# Editing a minibinder against FliE

The target was the flagellar hook-basal body complex protein FliE from Burkholderia lata.

Target sequence: MTANVSGIGSVLQQMQSMAAQASGGVASPTAALAGSGAATASTFASAMKASLDKISGDQQHALGEAQAFEVGAPNVSLNDVMVDMQKANIGFQFGLQVRNKLVSAYNDIMQMSV

Starting binder: MKRKKLFKKMVKLIEKQYANLQKFKAAVAEAEANGLSLEEILEEVQDILEEMEEENEELEEEL

The predicted pose of the binder on its target:
Amino acid sequence: MTANVSGIGSVLQQMQSMAAQASGGVASPTAALAGSGAATASTFASAMKASLDKISGDQQHALGEAQAFEVGAPNVSLNDVMVDMQKANIGFQFGLQVRNKLVSAYNDIMQMSV
Amino acid sequence: MKRKKLFKKMVKLIEKQYANLQKFKAAVAEAEANGLSLEEILEEVQDILEEMEEENEELEEEL
Repeated sequence: MTANVSGIGSVLQQMQSMAAQASGGVASPTAALAGSGAATASTFASAMKASLDKISGDQQHALGEAQAFEVGAPNVSLNDVMVDMQKANIGFQFGLQVRNKLVSAYNDIMQMSV
Repeated sequence: MKRKKLFKKMVKLIEKQYANLQKFKAAVAEAEANGLSLEEILEEVQDILEEMEEENEELEEEL
């Protein structure tokens, strides 16, 4: 089952890029993890969890700012909250684009089994 | 008043996205805990992501 690793690897790189962006530059040395075929499923799950955690964190941050704005917290402007909510929405849309790439790689894997 | 309406729509959108994302995270964690293969994990993720995309498009149309 080695024929389709490069397609999945490309998607994993995309997800790891999103996670690194979210971490503010605290990039995991995921290239070392990609060197093990036996760890590919675990590496995929870890990269996916990291990307989802980053997206969820941005959403939580924006929602926290929204709640603070509603209760009248000082130094919380509507414009800043709206910008951060848009950033969270854009991050989620990037996650959906990774889904499209993942579905394409999955379909390619299924075709090779024939 | 219009800005407050847009603000509440954005909050609702982000809350829905968050809920769907938690479902997705739970499915990935469950698949890994059950020892599913990479192909099985990809298959499970695909179904959930399709649902998330449909719901997100519906919410975005309300903006």

Every structure and every change in binding described here was predicted by computation, not measured.

## Candidate 1

The binder edits Leu6Tyr, Glu39Met and Leu49Asp left predicted affinity about level with the starting design, which remained the parent sequence. Tyr6 lay against the target's Met82 as leucine had, Met39 settled onto target Tyr106, and Asp49 added a salt bridge to target Arg99. Losses elsewhere, including binder Ile14's contact with target Met85, may have offset these gains.

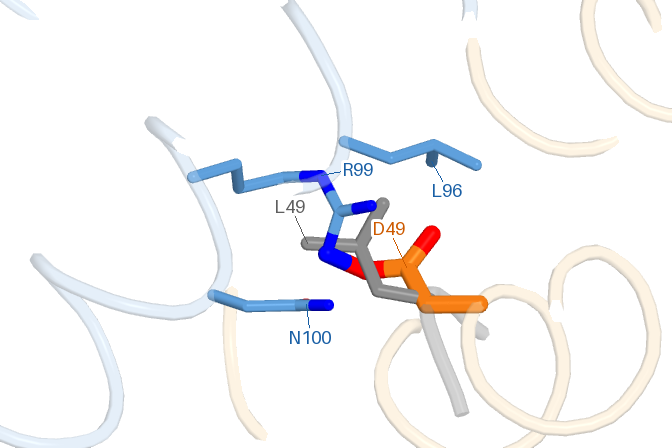
Leu49Asp, with the old side chain in gray, the new one in orange, and target Leu96, Arg99 and Asn100 in blue. Throughout, dashed lines are the polar contacts of just the one model drawn; the text goes by what most predictions agree on, which may be fewer bonds.

## Candidate 2

With Phe24Met and Leu42Trp, the design was predicted to bind slightly more weakly and was set aside. In the first helix, Met24 reached target Arg99 but lost Met48. In the second, Trp42 exchanged the target's Phe44 and Tyr106 for Val103. Either loss of hydrophobic packing could account for the dip.

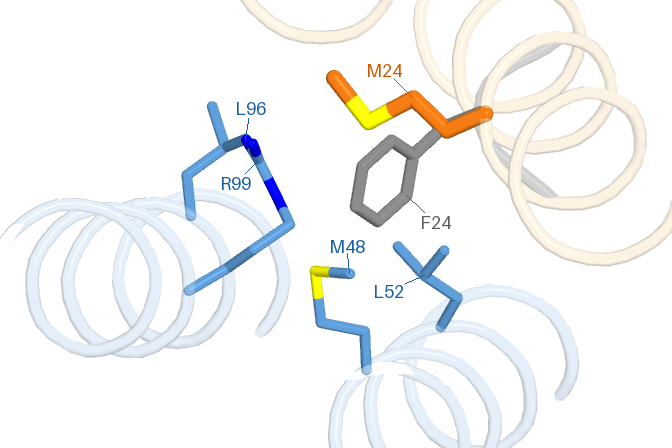
Phe24Met beside target Met48, Leu52, Leu96 and Arg99.

## Candidate 3

Glu15Lys, Val28Ile and Leu42Ile gave slightly higher predicted affinity, and this became the parent sequence. Lys15 still met target Leu63, and Ile42, unlike tryptophan, preserved the contacts with target Phe44 and Tyr106. Ile28 kept target Ala45 but lost Met48, while binder Leu38 picked up target Thr40. These small shifts do not clearly explain the gain.

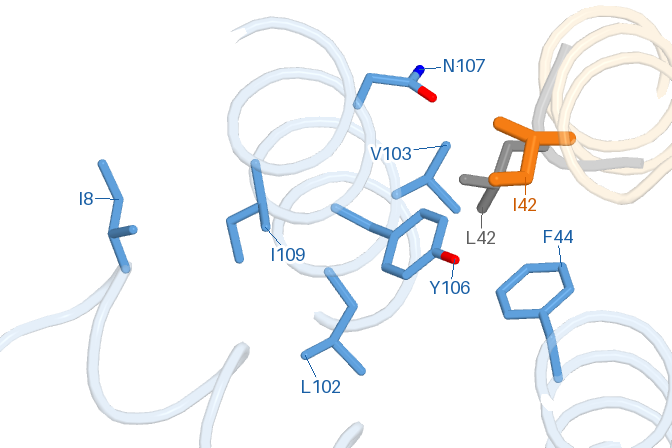
Leu42Ile among target residues including Phe44, Leu102, Val103 and Tyr106.

## Candidate 4

The candidate carrying Gln17Asn and Leu21Phe was expected to be a weaker binder and was dropped. Binder Gln17 had hydrogen-bonded to target Gln59 and Asn89. Asparagine made neither bond, probably because its amide sits on a shorter stalk. Phe21 kept target Ile55 and Phe92 and traded Ser56 for Leu52, though its bulk may also have contributed.

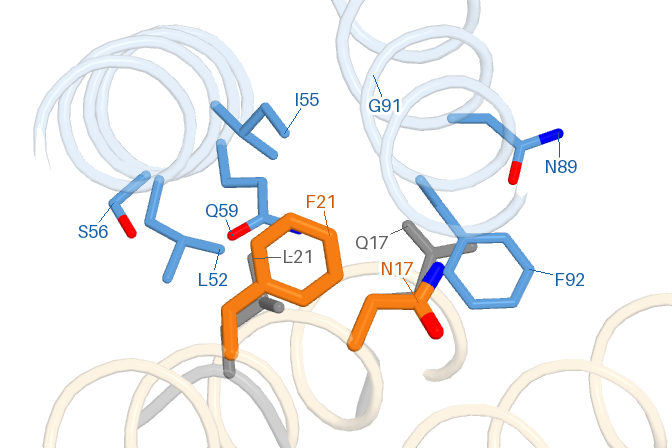
Leu21Phe and Gln17Asn with target Leu52, Ile55, Gln59, Asn89 and Phe92.

## Candidate 5

Gln17Thr with Tyr18His lowered predicted affinity slightly, so the parent sequence stood. Thr17 held the hydrogen bond to target Gln59 but not the one to Asn89. His18 retained tyrosine's contacts and added a hydrogen bond to target Ser56, which apparently did not compensate.

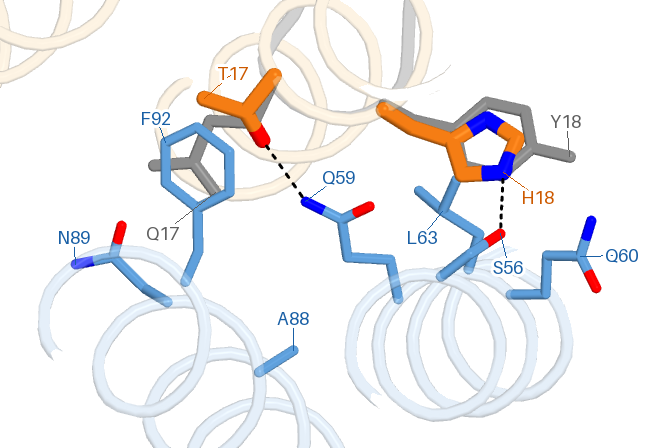
Tyr18His and Gln17Thr near target Ser56, Gln59, Gln60, Asn89 and Phe92.

## Candidate 6

After Leu38Val and Asn56Ile, the design was predicted to bind more weakly, and neither edit was kept. Near opposite ends of the second helix, Leu38 had rested against target Thr40, Ala41 and Phe44, and Asn56 against target Phe92. The edited binder could not be placed reliably, so there were no trustworthy new contacts to explain the result.

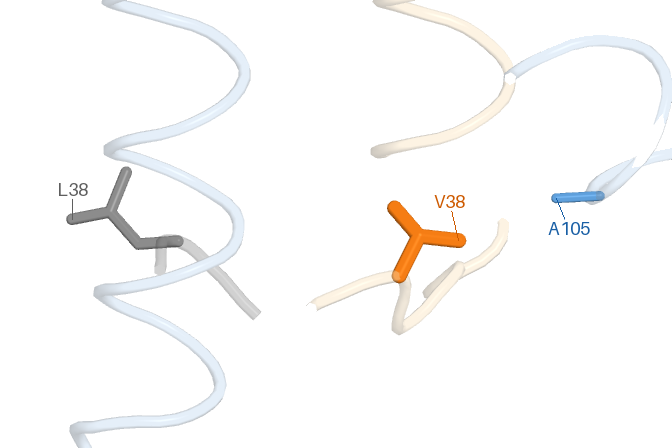
Leu38Val near target Ala105, with the old binder superimposed on the new pose.

## Candidate 7

Tyr18Pro, Gln46Ile and Glu60Met together had lower predicted affinity and were not adopted. Pro18 kept target Gln59 but lost Ser56 and Gln60. Proline also lacks the backbone amide hydrogen a helix needs, making it the likeliest cause. Ile46 spread from target Val103 to Arg99 and Leu102, while Met60 gave up hydrogen bonds to target Asn89 and Gln93.

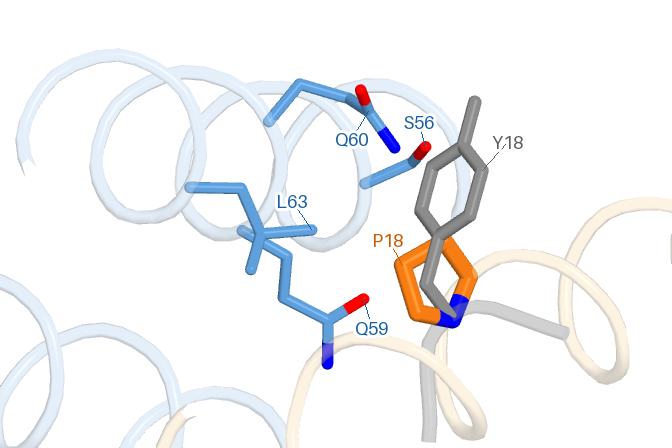
Tyr18Pro opposite target Ser56, Gln59, Gln60 and Leu63.

## Candidate 8

Phe7His, Leu21Gly and Glu60Ile made little difference to predicted affinity, and the parent sequence stayed. His7 occupied much of phenylalanine's site, including target Phe69, Leu78 and Met85. Gly21 lost the packing against target Ile55, Ser56 and Phe92, and Ile60 lost glutamate's hydrogen bonds. New contacts, such as binder Lys4 against target Phe69, only partly explain this tolerance.

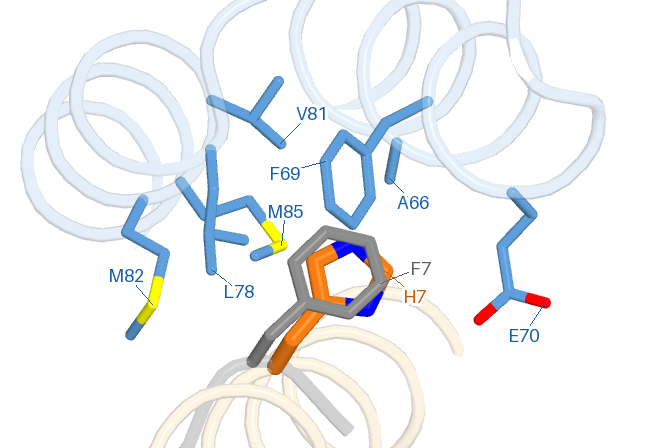
Phe7His amid target Ala66, Phe69, Glu70, Leu78, Val81, Met82 and Met85.

## Candidate 9

Leu13Tyr and Ile14Tyr were expected to make a weaker binder and were discarded. Leu13 had only grazed target Asn89, whereas Ile14 had nestled among target Gln59, Leu63 and Asn89. A tyrosine might be too large for that space, but the new complex was too uncertain to confirm this.

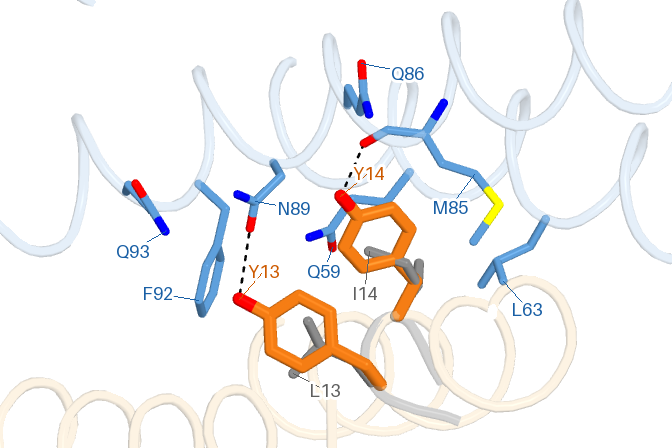
Ile14Tyr and Leu13Tyr with target residues including Gln59, Leu63, Met85 and Asn89.

## Candidate 10

With Ala29Ser and Gln46Ile, the design was predicted to bind more tightly and became the parent sequence. Ser29 hydrogen-bonded to target Lys49, where alanine had made no lasting contact. Ile46 covered target Leu102 as well as Val103, a nonpolar patch that plausibly suits isoleucine better than an amide. Nearby, binder Glu43 engaged target Tyr106, and binder Val45 met target Phe44. Either edit could have supplied the gain.

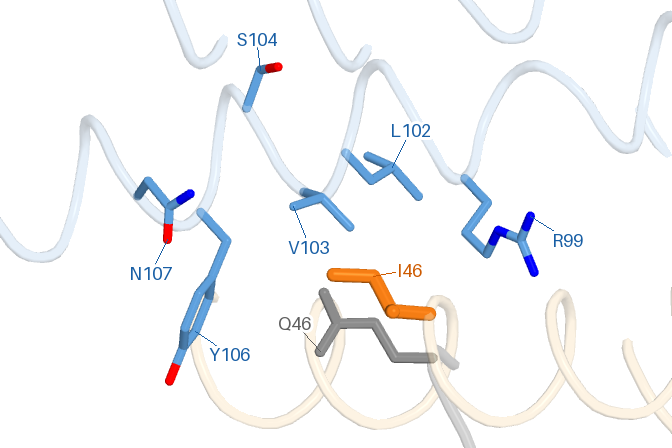
Gln46Ile facing target Arg99, Leu102, Val103 and Tyr106.

## Candidate 11

Leu21Ile and Glu39Ala left predicted affinity essentially unchanged and were not carried forward. Ile21 added target Leu52 to Ile55 and Phe92, and position 39 shifted from target Ile109 to Tyr106. The binder's hydrogen bonds to target Ser56 and Tyr106 disappeared, suggesting a roughly even trade.

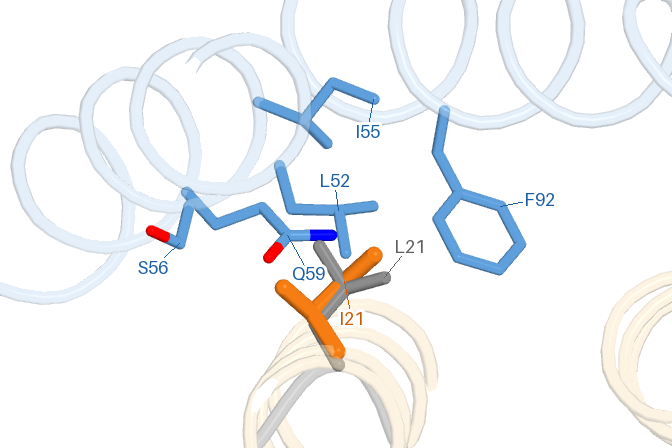
Leu21Ile among target Leu52, Ile55, Ser56, Gln59 and Phe92.

## Candidate 12

Lys9Gly, Phe24Leu and Asn56Thr yielded slightly lower predicted affinity, leaving the parent sequence in place. Leu24 held target Leu52 but lost Met48, as methionine had, which suggests that the phenyl ring spans them better. Thr56 still met target Phe92. Position 9 had no persistent target contact either way, although glycine could have loosened the helix.

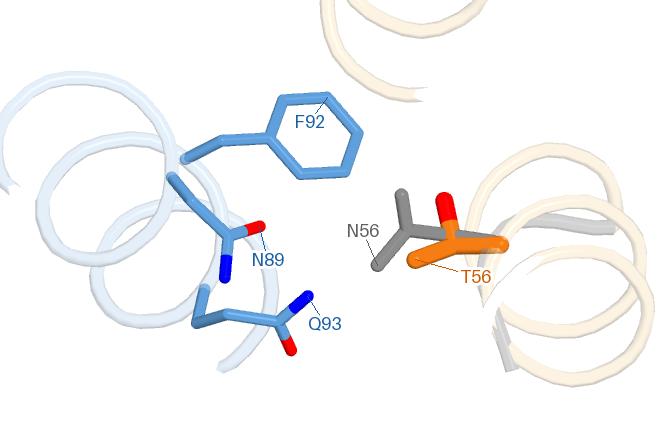
Asn56Thr beside target Asn89, Phe92 and Gln93.

## Candidate 13

The design with Tyr18Phe and Glu53Gly was expected to be a slightly stronger binder and took over as the parent sequence. Phe18 lay across target Ser56, Gln59 and Gln60 without tyrosine's hydrogen bond to Gln60. Gly53 lost the salt bridge to target Arg99 and most of the contact with Leu96. Both polar interactions thus seemed dispensable, but the contacts do not explain the improvement.

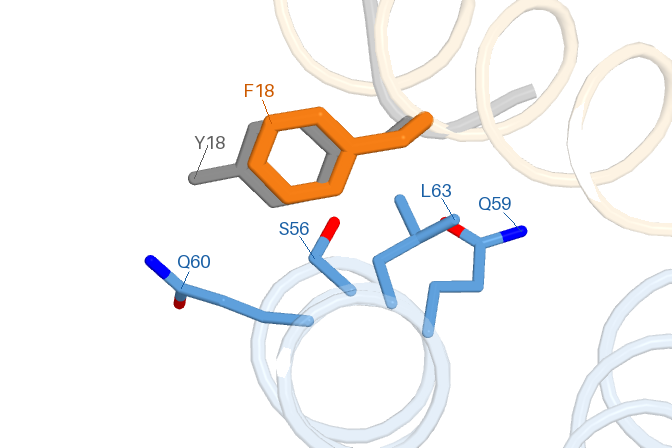
Tyr18Phe against target Ser56, Gln59, Gln60 and Leu63.

## Candidate 14

Val11Ile, Gln22Ala and Phe24Trp produced a design predicted to bind more weakly, which went no further. Ile11 moved from target Met85 to Ala66, and Ala22 could not hydrogen-bond to target Ser56. Trp24 kept target Met48 and Leu52 and reached Gly95. Binder Gln17 also lost its bond to target Gln59, so the larger side chains may have shifted the helix.

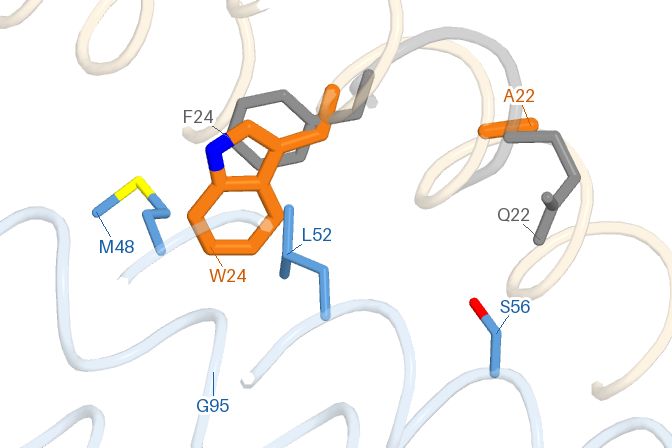
Phe24Trp and Gln22Ala with target Met48, Leu52, Ser56 and Gly95.

## Candidate 15

For Glu43Lys with Glu60Met, predicted affinity was higher, and both entered the parent sequence. Lys43 leaned on target Tyr106 as glutamate had. Met60 gave up a hydrogen bond to target Gln93 and only brushed that residue and Asn89. The contacts offer no explanation, though removing negative charge from a very acidic helix may have helped.

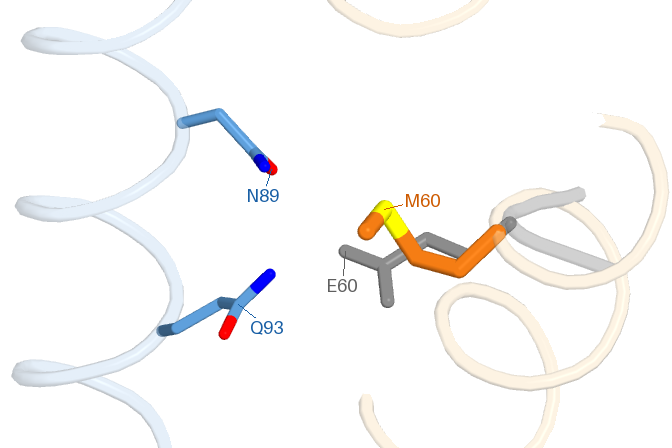
Glu60Met near target Asn89 and Gln93.

## Candidate 16

With Gln17Tyr and Met60Thr, the design was predicted to bind far more weakly and was rejected. Tyr17 hydrogen-bonded to the backbone of target Ala88 and Phe92, but forfeited glutamine's bonds to Gln59 and Asn89. Distant contacts also went, including binder Ser29's bond to target Lys49, as if the ring had unsettled the docking. Position 60 stayed marginal to the interface, making Tyr17 the likelier cause.

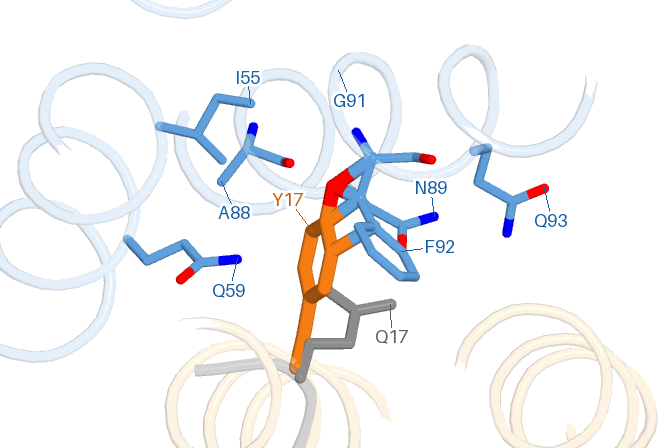
Gln17Tyr among target residues including Gln59, Ala88, Asn89 and Phe92.

## Candidate 17

Ala19Glu, Glu39Ala and Glu44Ile were expected to make a stronger binder and were kept. Positions 19 and 44 had no consistent target contact before or after, and Ala39 only skimmed target Tyr106 and Ile109, where glutamate had rested on Ile109. Since Glu39Ala had brought no gain alongside Leu21Ile, the benefit may depend on context or on the other edits, perhaps through helix stability or charge distribution.

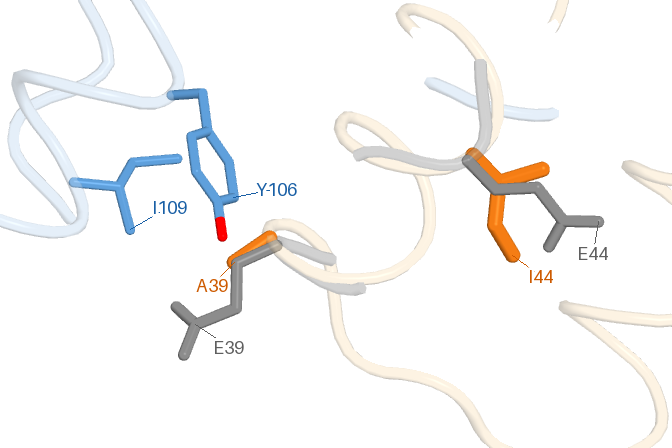
Glu39Ala and Glu44Ile with target Tyr106 and Ile109.

## The final design and what FliE wants

Candidate 17 was the best overall, with a confidently modelled interface and far higher predicted affinity than the start. It carried Glu15Lys, Tyr18Phe, Ala19Glu, Val28Ile, Ala29Ser, Glu39Ala, Leu42Ile, Glu43Lys, Glu44Ile, Gln46Ile, Glu53Gly and Glu60Met.

Final binder: MKRKKLFKKMVKLIKKQFENLQKFKAAISEAEANGLSLAEIIKIVIDILEEMGEENEELMEEL

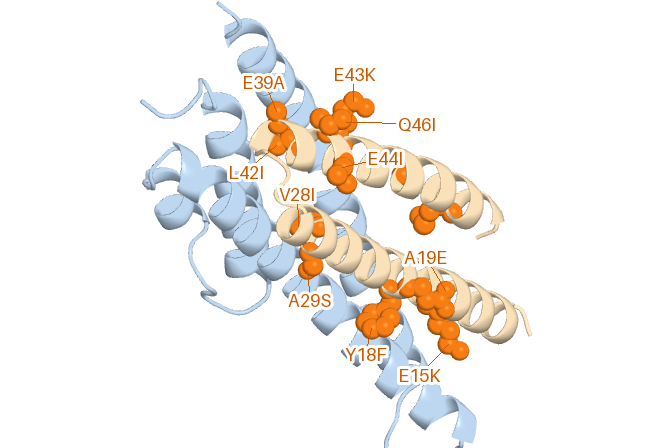
The final complex, with the target in pale blue, the binder in pale orange, and side chains that differ from the start as orange spheres.

The predictions favor two helices presenting a long, mostly hydrophobic face with a few well-placed polar groups. Because edits always came in combination, the preference at any one position is an inference.

On the binder's first helix, the clearest preference is for Gln17, which bridged target Gln59 and Asn89. Every candidate that replaced it lost the Asn89 hydrogen bond and some predicted affinity. Around it, the predictions favor Ile14 against target Leu63 and Met85, Phe18 across target Ser56, Gln59 and Gln60, and Phe24 spanning target Met48 and Leu52. Binder Gln22, Lys25, Ser29 and Glu32 supply polar partners for target Ser56, Asp53 and Lys49. Binder positions 7 and 21 were more tolerant than their packing suggested.

On the second helix, the predictions favor branched aliphatic side chains, namely Leu38, Ile42 and Ile46, against the target patch formed by Phe44, Leu102, Val103 and Tyr106. They also favor fewer glutamates along this helix, even at the cost of a salt bridge or hydrogen bond. They argue against proline within the first helix, tyrosine at binder position 17 or at 13 and 14 together, tryptophan at 24 or 42, and pairing Val38 with Ile56.